The target is the head-tail joining protein from Herbaspirillum.

Target sequence: MKLAEDLTTFFRDFGENAHWQPSTGGQALDVLVIFDNPDDLVLGDQLLVQNTSTIMYVTGSLPGLAEEEVLTINGVQWRVQQPPKAVEDGKLTVAQIIEA

Starting binder sequence: GEEERKEMERVIGIAFNFVIKKQKRKFQGKVKGLSKKTRKRLLKKPNKKLDELGAIDLSQFKNIEELHRYFFAQLKEIEEEFLKEVEEEKKLQ

In silico complex, binder last:
Amino acid sequence: MKLAEDLTTFFRDFGENAHWQPSTGGQALDVLVIFDNPDDLVLGDQLLVQNTSTIMYVTGSLPGLAEEEVLTINGVQWRVQQPPKAVEDGKLTVAQIIEA
Amino acid sequence: GEEERKEMERVIGIAFNFVIKKQKRKFQGKVKGLSKKTRKRLLKKPNKKLDELGAIDLSQFKNIEELHRYFFAQLKEIEEEFLKEVEEEKKLQ
Repeated sequence: MKLAEDLTTFFRDFGENAHWQPSTGGQALDVLVIFDNPDDLVLGDQLLVQNTSTIMYVTGSLPGLAEEEVLTINGVQWRVQQPPKAVEDGKLTVAQIIEA
Repeated sequence: GEEERKEMERVIGIAFNFVIKKQKRKFQGKVKGLSKKTRKRLLKKPNKKLDELGAIDLSQFKNIEELHRYFFAQLKEIEEEFLKEVEEEKKLQ
């Protein structure tokens, strides 16, 4: 219980809203996530990899989020690239996403 | 208890380090367009400060609010100093 309160405070302070309408239907969800969206260009002659953007969220707060699902963050749609992976005793989950 | 506090420090520490990684990548974006030598020079100090922030001993804080205030204040100070240096560099270009 105390850890859950501390995580809630953390995501309140550092998180951004992710809106998810599951592809299978059902209730849309709005969940705070830590969104790491790096710049995707390097100047010069090199075509640059769109660096992988990532989200981190409390495990279970986006139940059933899976590869190919689409999230809206700050008005932009993002597609989950790989199955989300739980980290640190399964308390936090990380997912790689790319602009859809 | 004490085991609960240690679990909190461990999990929150991981979450803070995720934010640190995000901040480092944000700074890399702010120097996009500058030469490789200039980018490396401008990023050295803020990255060192971010590494130090990510390694702080969380057990010294009385509660989560004190920890968050400290962390927010440090991130803001690091970013403001970095952006000032980037602005000065762009004036010299």

All structures and binding outcomes described here are computed predictions, not measurements.

## Trial 1: Ala15Gln

Problem: With the starting design as the parent sequence, what does Ala15Gln in the binder's first helix do?

Solution: The variant is predicted to bind far worse. Ala15 rests against target Phe10, and with glutamine the model finds no reliable bound arrangement. A longer, polar side chain probably fits poorly against this aromatic ring.

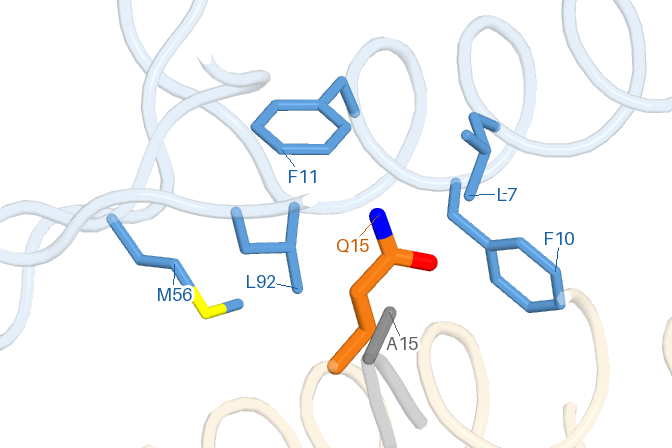
Ala15Gln near target Leu7, Phe10 and Leu92, with the old side chain gray, the new one orange and target residues blue. Each close-up shows one of several predicted models, with close polar atoms joined by dashes; some don't hold up in repeat predictions, and the text doesn't count them.

## Trial 2: Arg10His and Arg25Met

Problem: What follows when Arg10His and Arg25Met replace two arginines in the first helix?

Solution: The modelled interface deteriorates sharply. Arg10 and Arg25 form salt bridges with target Asp89 and Asp36, respectively, whereas the variant cannot be placed with confidence. Lost charge pairing is a plausible cause, but neither replacement can be blamed individually.

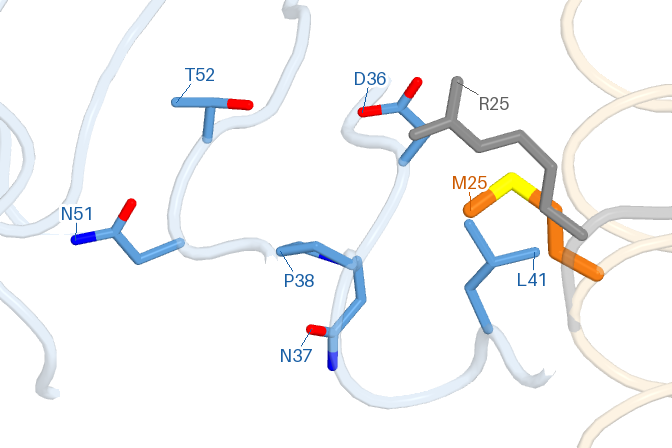
Arg25Met near target Asp36, Pro38 and Thr52.

## Trial 3: Leu75Ala

Problem: How does Leu75Ala, which shortens a side chain in the third helix, fare?

Solution: By the model, binding is less likely. Leu75 only grazes target Phe14, and alanine makes no lasting contact. Elsewhere, binder Ile12 loses target Asp6 and binder Phe18 loses target Val94, although binder Met8 gains target Leu3. Leucine may help position the helices.

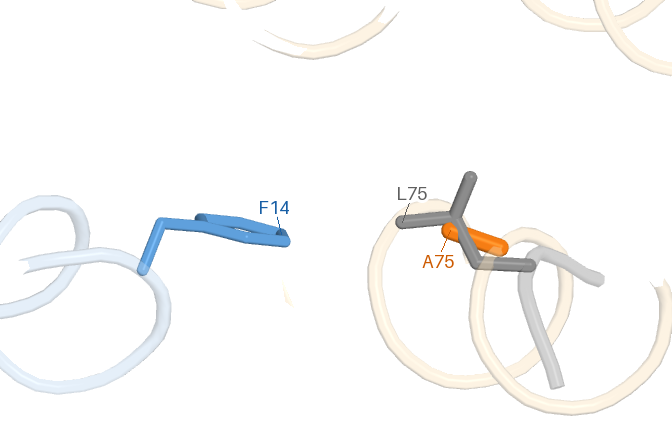
Leu75Ala near target Phe14.

## Trial 4: Met8Ser and Phe18Val

Problem: What happens with two smaller residues in the first helix, Met8Ser and Phe18Val?

Solution: Predicted binding is about the same, and the parent sequence stays. Met8 leans on target Asp6, while serine hydrogen-bonds to it and touches target Leu3. Phe18 covers target Ile34, Asp36, Met56 and Val94, of which valine keeps only Met56. A gain at one site may offset a loss at the other.

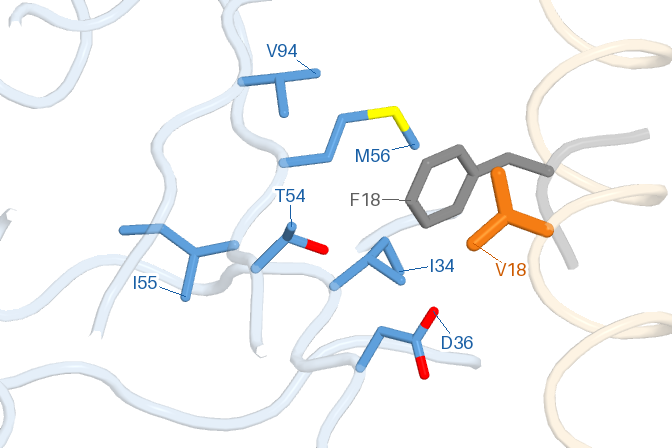
Phe18Val near target Ile34, Asp36, Met56 and Val94.

## Trial 5: Phe72Gly

Problem: Phe72Gly removes a ring from the third helix. What is the effect?

Solution: The variant is predicted to bind better and becomes the parent sequence. Phe72 lies against target Phe14, whereas glycine has no stable contact, and binder Val19 also loses touch with that ring. These losses do not explain the improvement.

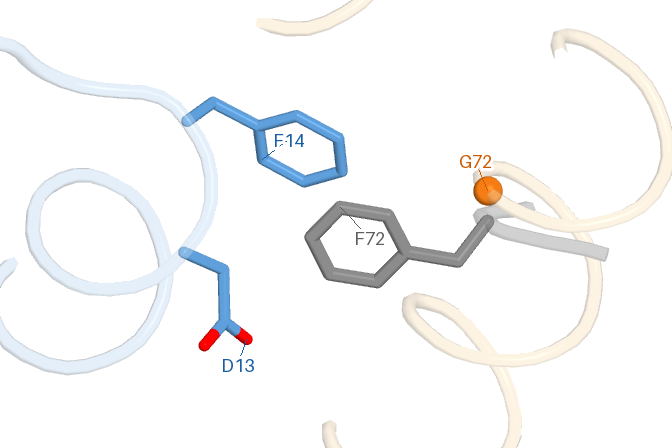
Phe72Gly near target Asp13 and Phe14.

## Trial 6: Phe18Pro

Problem: How does the design respond to Phe18Pro in the first helix?

Solution: The modelled interface deteriorates greatly. Proline still meets target Ile34 and Met56, but not Asp36 or Val94. Contacts shift along the helix, with binder Ile14 losing target Leu92 and binder Val19 trading target Phe10 for Phe14. Since valine is tolerated here alongside Met8Ser, proline's disruption of helical hydrogen bonding probably matters more than its size.

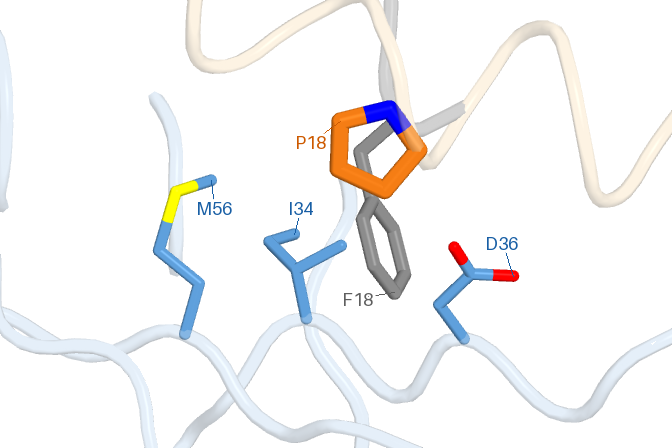
Phe18Pro near target Ile34, Asp36 and Met56, with the old binder laid onto the new pose.

## Trial 7: His68Asn

Problem: What comes of exchanging a ring for an amide with His68Asn in the third helix?

Solution: The design is predicted to bind far better, and the replacement is carried forward. Histidine touches target Thr9, Phe10 and Phe14 and hydrogen-bonds to target Asp13. Asparagine keeps that bond, sits against target Asp13 and Phe14, and adds a hydrogen bond to the backbone of target Thr9. The compact amide seems better shaped for these polar partners.

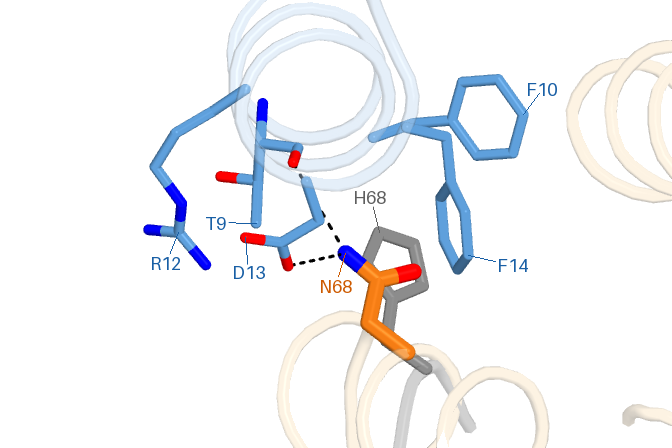
His68Asn near target Thr9, Phe10, Asp13 and Phe14.

## Trial 8: Arg25Ile and Gly33Glu

Problem: What do Arg25Ile in the first helix and Gly33Glu in a loop do together?

Solution: The pair is predicted to bind worse. Arg25 makes a salt bridge to target Asp36, touches target Pro38 and hydrogen-bonds to the backbone of target Thr52. Isoleucine instead meets target Asp40 and Leu41. Losing arginine's polar bonds is a likely cause, though Glu33, which like the glycine lacks a steady target partner, could alter the loop.

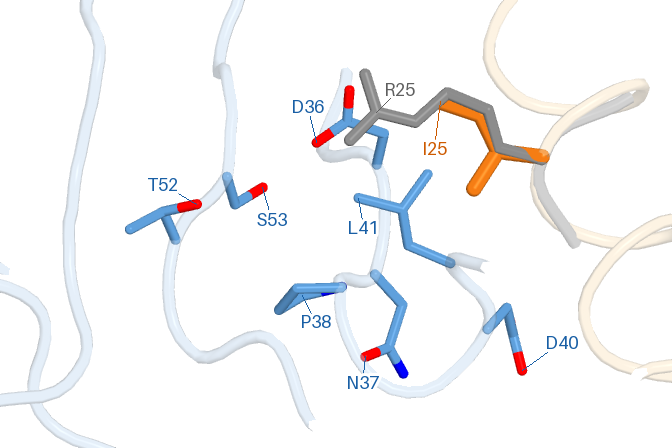
Arg25Ile near target Asp36, Asp40, Leu41 and Thr52.

## Trial 9: Ala15Lys

Problem: Ala15Lys adds a positive charge to the first helix. How does it fare?

Solution: Binding is far less likely, by the model. Alanine sits against target Phe10, while the lysine variant has no dependable placement. Together with the glutamine result, this suggests a tight, nonpolar site.

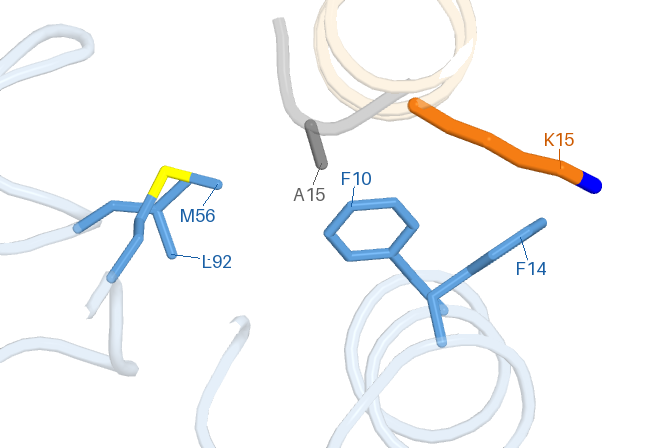
Ala15Lys near target Phe10, Phe14, Met56 and Leu92.

## Trial 10: Ser35Tyr and Phe71Asp

Problem: What results from Ser35Tyr in a binder loop combined with Phe71Asp in the third helix?

Solution: The variant is predicted to bind far worse. In the parent sequence, Ser35 has no persistent target contact and Phe71 only brushes target Phe14. The variant yields no trustworthy complex, so contacts cannot explain the drop or assign it to either replacement.

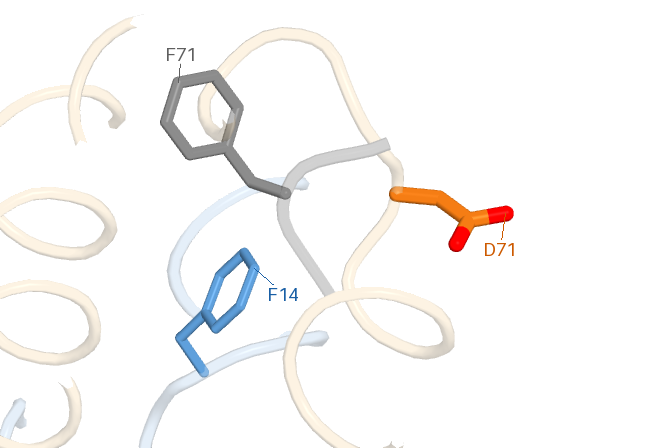
Phe71Asp near target Phe14, with the variant laid onto the earlier design's pose.

## Trial 11: Lys22Tyr

Problem: What happens when Lys22Tyr trades a charge for a ring in the first helix?

Solution: The modelled interface deteriorates. Lys22 forms a salt bridge with target Glu16 and a hydrogen bond to the backbone of target Phe35. Tyrosine spreads over target Ile34, Phe35, Asp36 and Thr54 but makes neither bond. Broader contact apparently does not repay that loss.

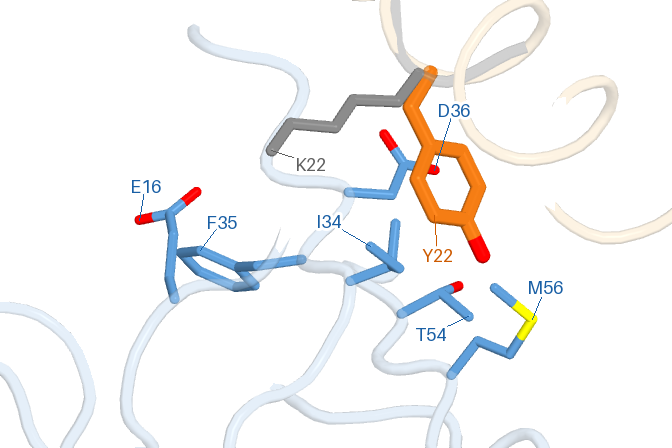
Lys22Tyr near target Glu16, Ile34, Phe35 and Asp36.

## Trial 12: Val19Met

Problem: How does a longer side chain, Val19Met in the first helix, affect the design?

Solution: Predicted binding is essentially unchanged, and valine stays. Both residues contact target Phe10, Phe14 and Ile34, suggesting that this hydrophobic patch accepts either shape.

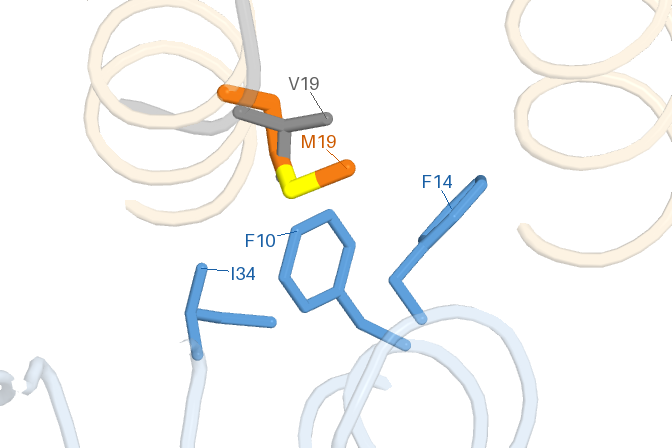
Val19Met near target Phe10, Phe14 and Ile34.

## Trial 13: Ile14His and Phe16Met

Problem: What is the joint effect of Ile14His and Phe16Met in the first helix?

Solution: The modelled interface improves, and both enter the parent sequence. Histidine retains isoleucine's contacts with target Glu88 and Leu92, reaches target Val87 and hydrogen-bonds to target Glu88. Methionine keeps phenylalanine's contact with target Phe10 but not Phe14. Elsewhere, binder Phe18 gains target Ile55, while binder Arg10 loses its salt bridge to target Asp89. The new hydrogen bond may help, but neither replacement is tested alone.

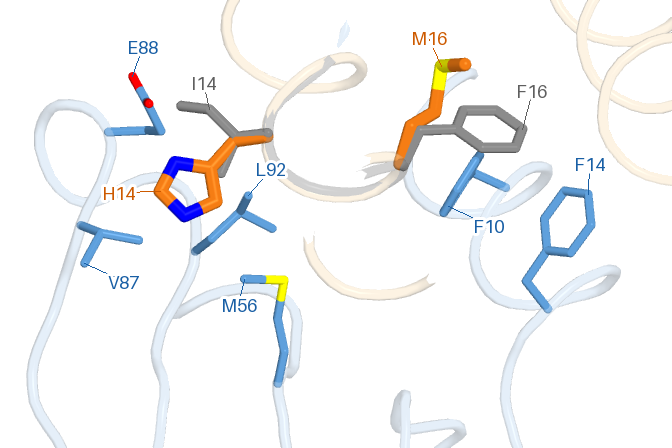
Ile14His and Phe16Met near target Phe10, Phe14, Val87, Glu88 and Leu92.

## Trial 14: Lys22Asp

Problem: Lys22Asp reverses a charge in the first helix. What follows?

Solution: The model makes binding less likely. Lysine's bonds to target Glu16 and Phe35 disappear, and aspartate sits close to the like charge of target Asp36. Its hydrogen bond to the backbone of target Asn37 and a new salt bridge from binder Lys21 to target Asp36 appear insufficient to compensate.

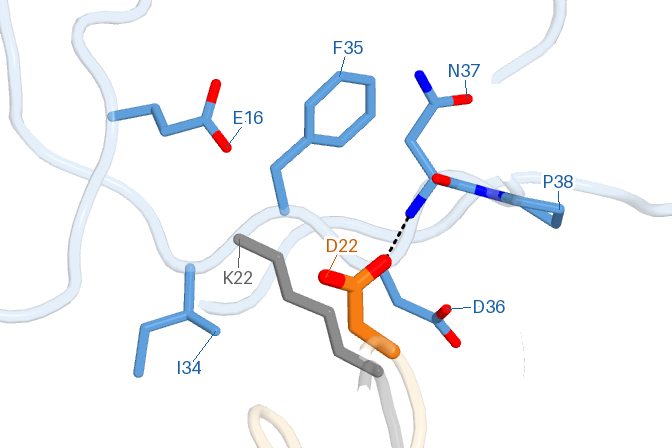
Lys22Asp near target Glu16, Phe35, Asp36 and Asn37.

## Trial 15: Phe71Leu

Problem: What does Phe71Leu, an aromatic-to-aliphatic replacement in the third helix, do?

Solution: The variant is predicted to bind about as well and is not carried forward. Leucine reaches target Phe10 and Phe14 just as phenylalanine does, so the ring seems dispensable.

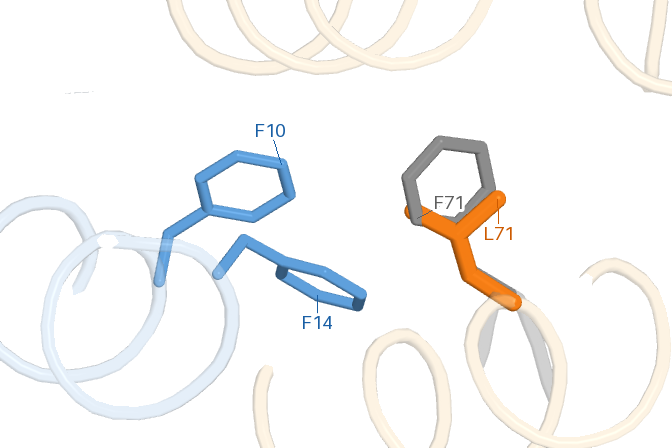
Phe71Leu near target Phe10 and Phe14.

## Trial 16: Leu75Pro

Problem: How does Leu75Pro in the third helix compare with the parent sequence?

Solution: It is predicted to bind worse. Leu75 now rests on target Phe14, and proline loses that contact. Proline may also strain the helix, but the similar result with alanine points to a role for leucine's side chain itself.

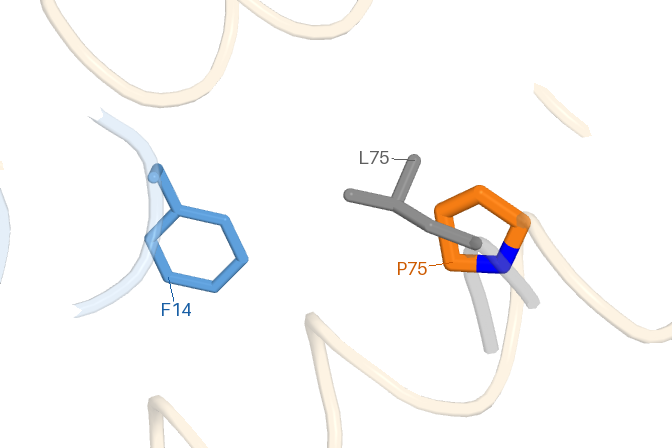
Leu75Pro near target Phe14.

## Trial 17: Phe71Glu

Problem: What happens when Phe71Glu puts an acid in the third helix?

Solution: Predicted binding holds roughly level, and phenylalanine stays. Phe71 contacts target Phe10 and Phe14, while glutamate only skims the latter. Binder Met16 and Val19 gain contact with target Phe14, perhaps compensating. Negative charge here is therefore a doubtful explanation for trial 10, although the parent sequence differs.

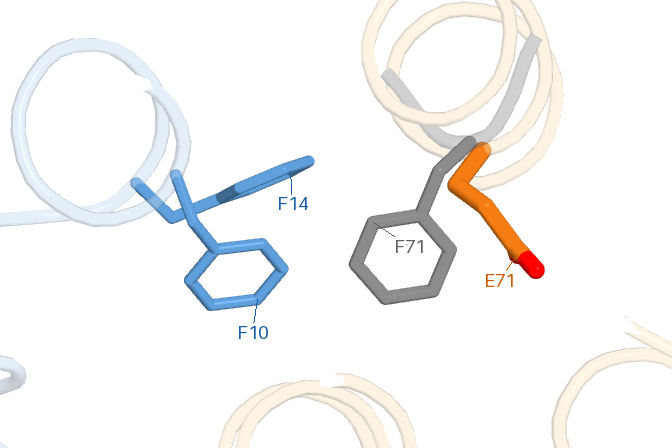
Phe71Glu near target Phe10 and Phe14.

## Trial 18: Lys22Asn and Asn68Phe

Problem: What do Lys22Asn in the first helix and Asn68Phe in the third do together?

Solution: The modelled interface deteriorates. Asn22 keeps the hydrogen bond to the backbone of target Phe35 but lacks the salt bridge to target Glu16. Phe68 lies against target Thr9 and Phe10 without asparagine's hydrogen bonds to target Thr9 and Asp13. Either loss could contribute.

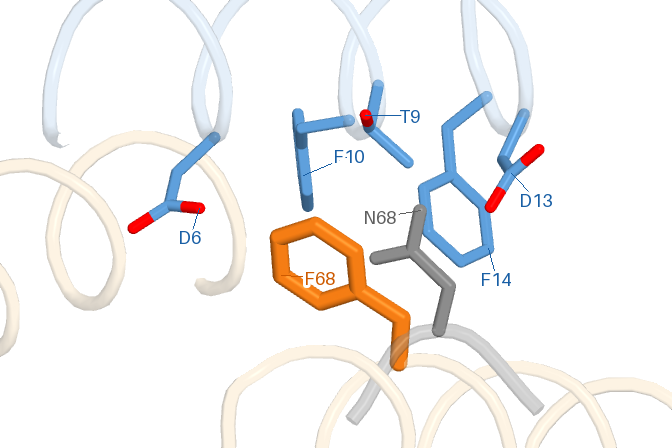
Asn68Phe near target Thr9, Phe10 and Asp13.

## What the predictions favor

The best design overall carries Ile14His, Phe16Met, His68Asn and Phe72Gly, and is predicted to bind far better than the start.

Final binder sequence: GEEERKEMERVIGHAMNFVIKKQKRKFQGKVKGLSKKTRKRLLKKPNKKLDELGAIDLSQFKNIEELNRYFGAQLKEIEEEFLKEVEEEKKLQ

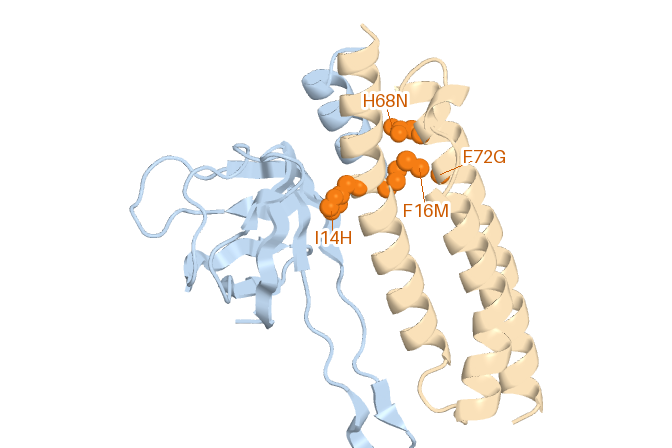
The whole final complex, with the target pale blue, the binder pale orange and side chains that differ from the start as orange spheres.

The predictions favor a first helix with a nonpolar face. Binder Val11, Ile12, Ala15, Met16, Phe18 and Val19 cover a surface that includes target Leu7, Phe10, Ile34, Met56 and Leu92. Binder position 15 appears to need a small side chain, whereas position 19 accepts valine or methionine.

Around this core, the model prefers well-matched polar partners: binder Lys22 for target Glu16, binder Asn68 for target Thr9 and Asp13, and, judging from paired replacements only, binder Arg25 for target Asp36 and binder His14 for target Glu88. In the binder's third helix, it favors leucine at 75 and glycine over phenylalanine at 72, while 71 tolerates leucine or glutamate.

The changes to avoid in the binder, by these predictions, are long polar side chains at 15, proline at 18 or 75, shortening Leu75, and giving up the positive charge at 22 or, less certainly, at 25.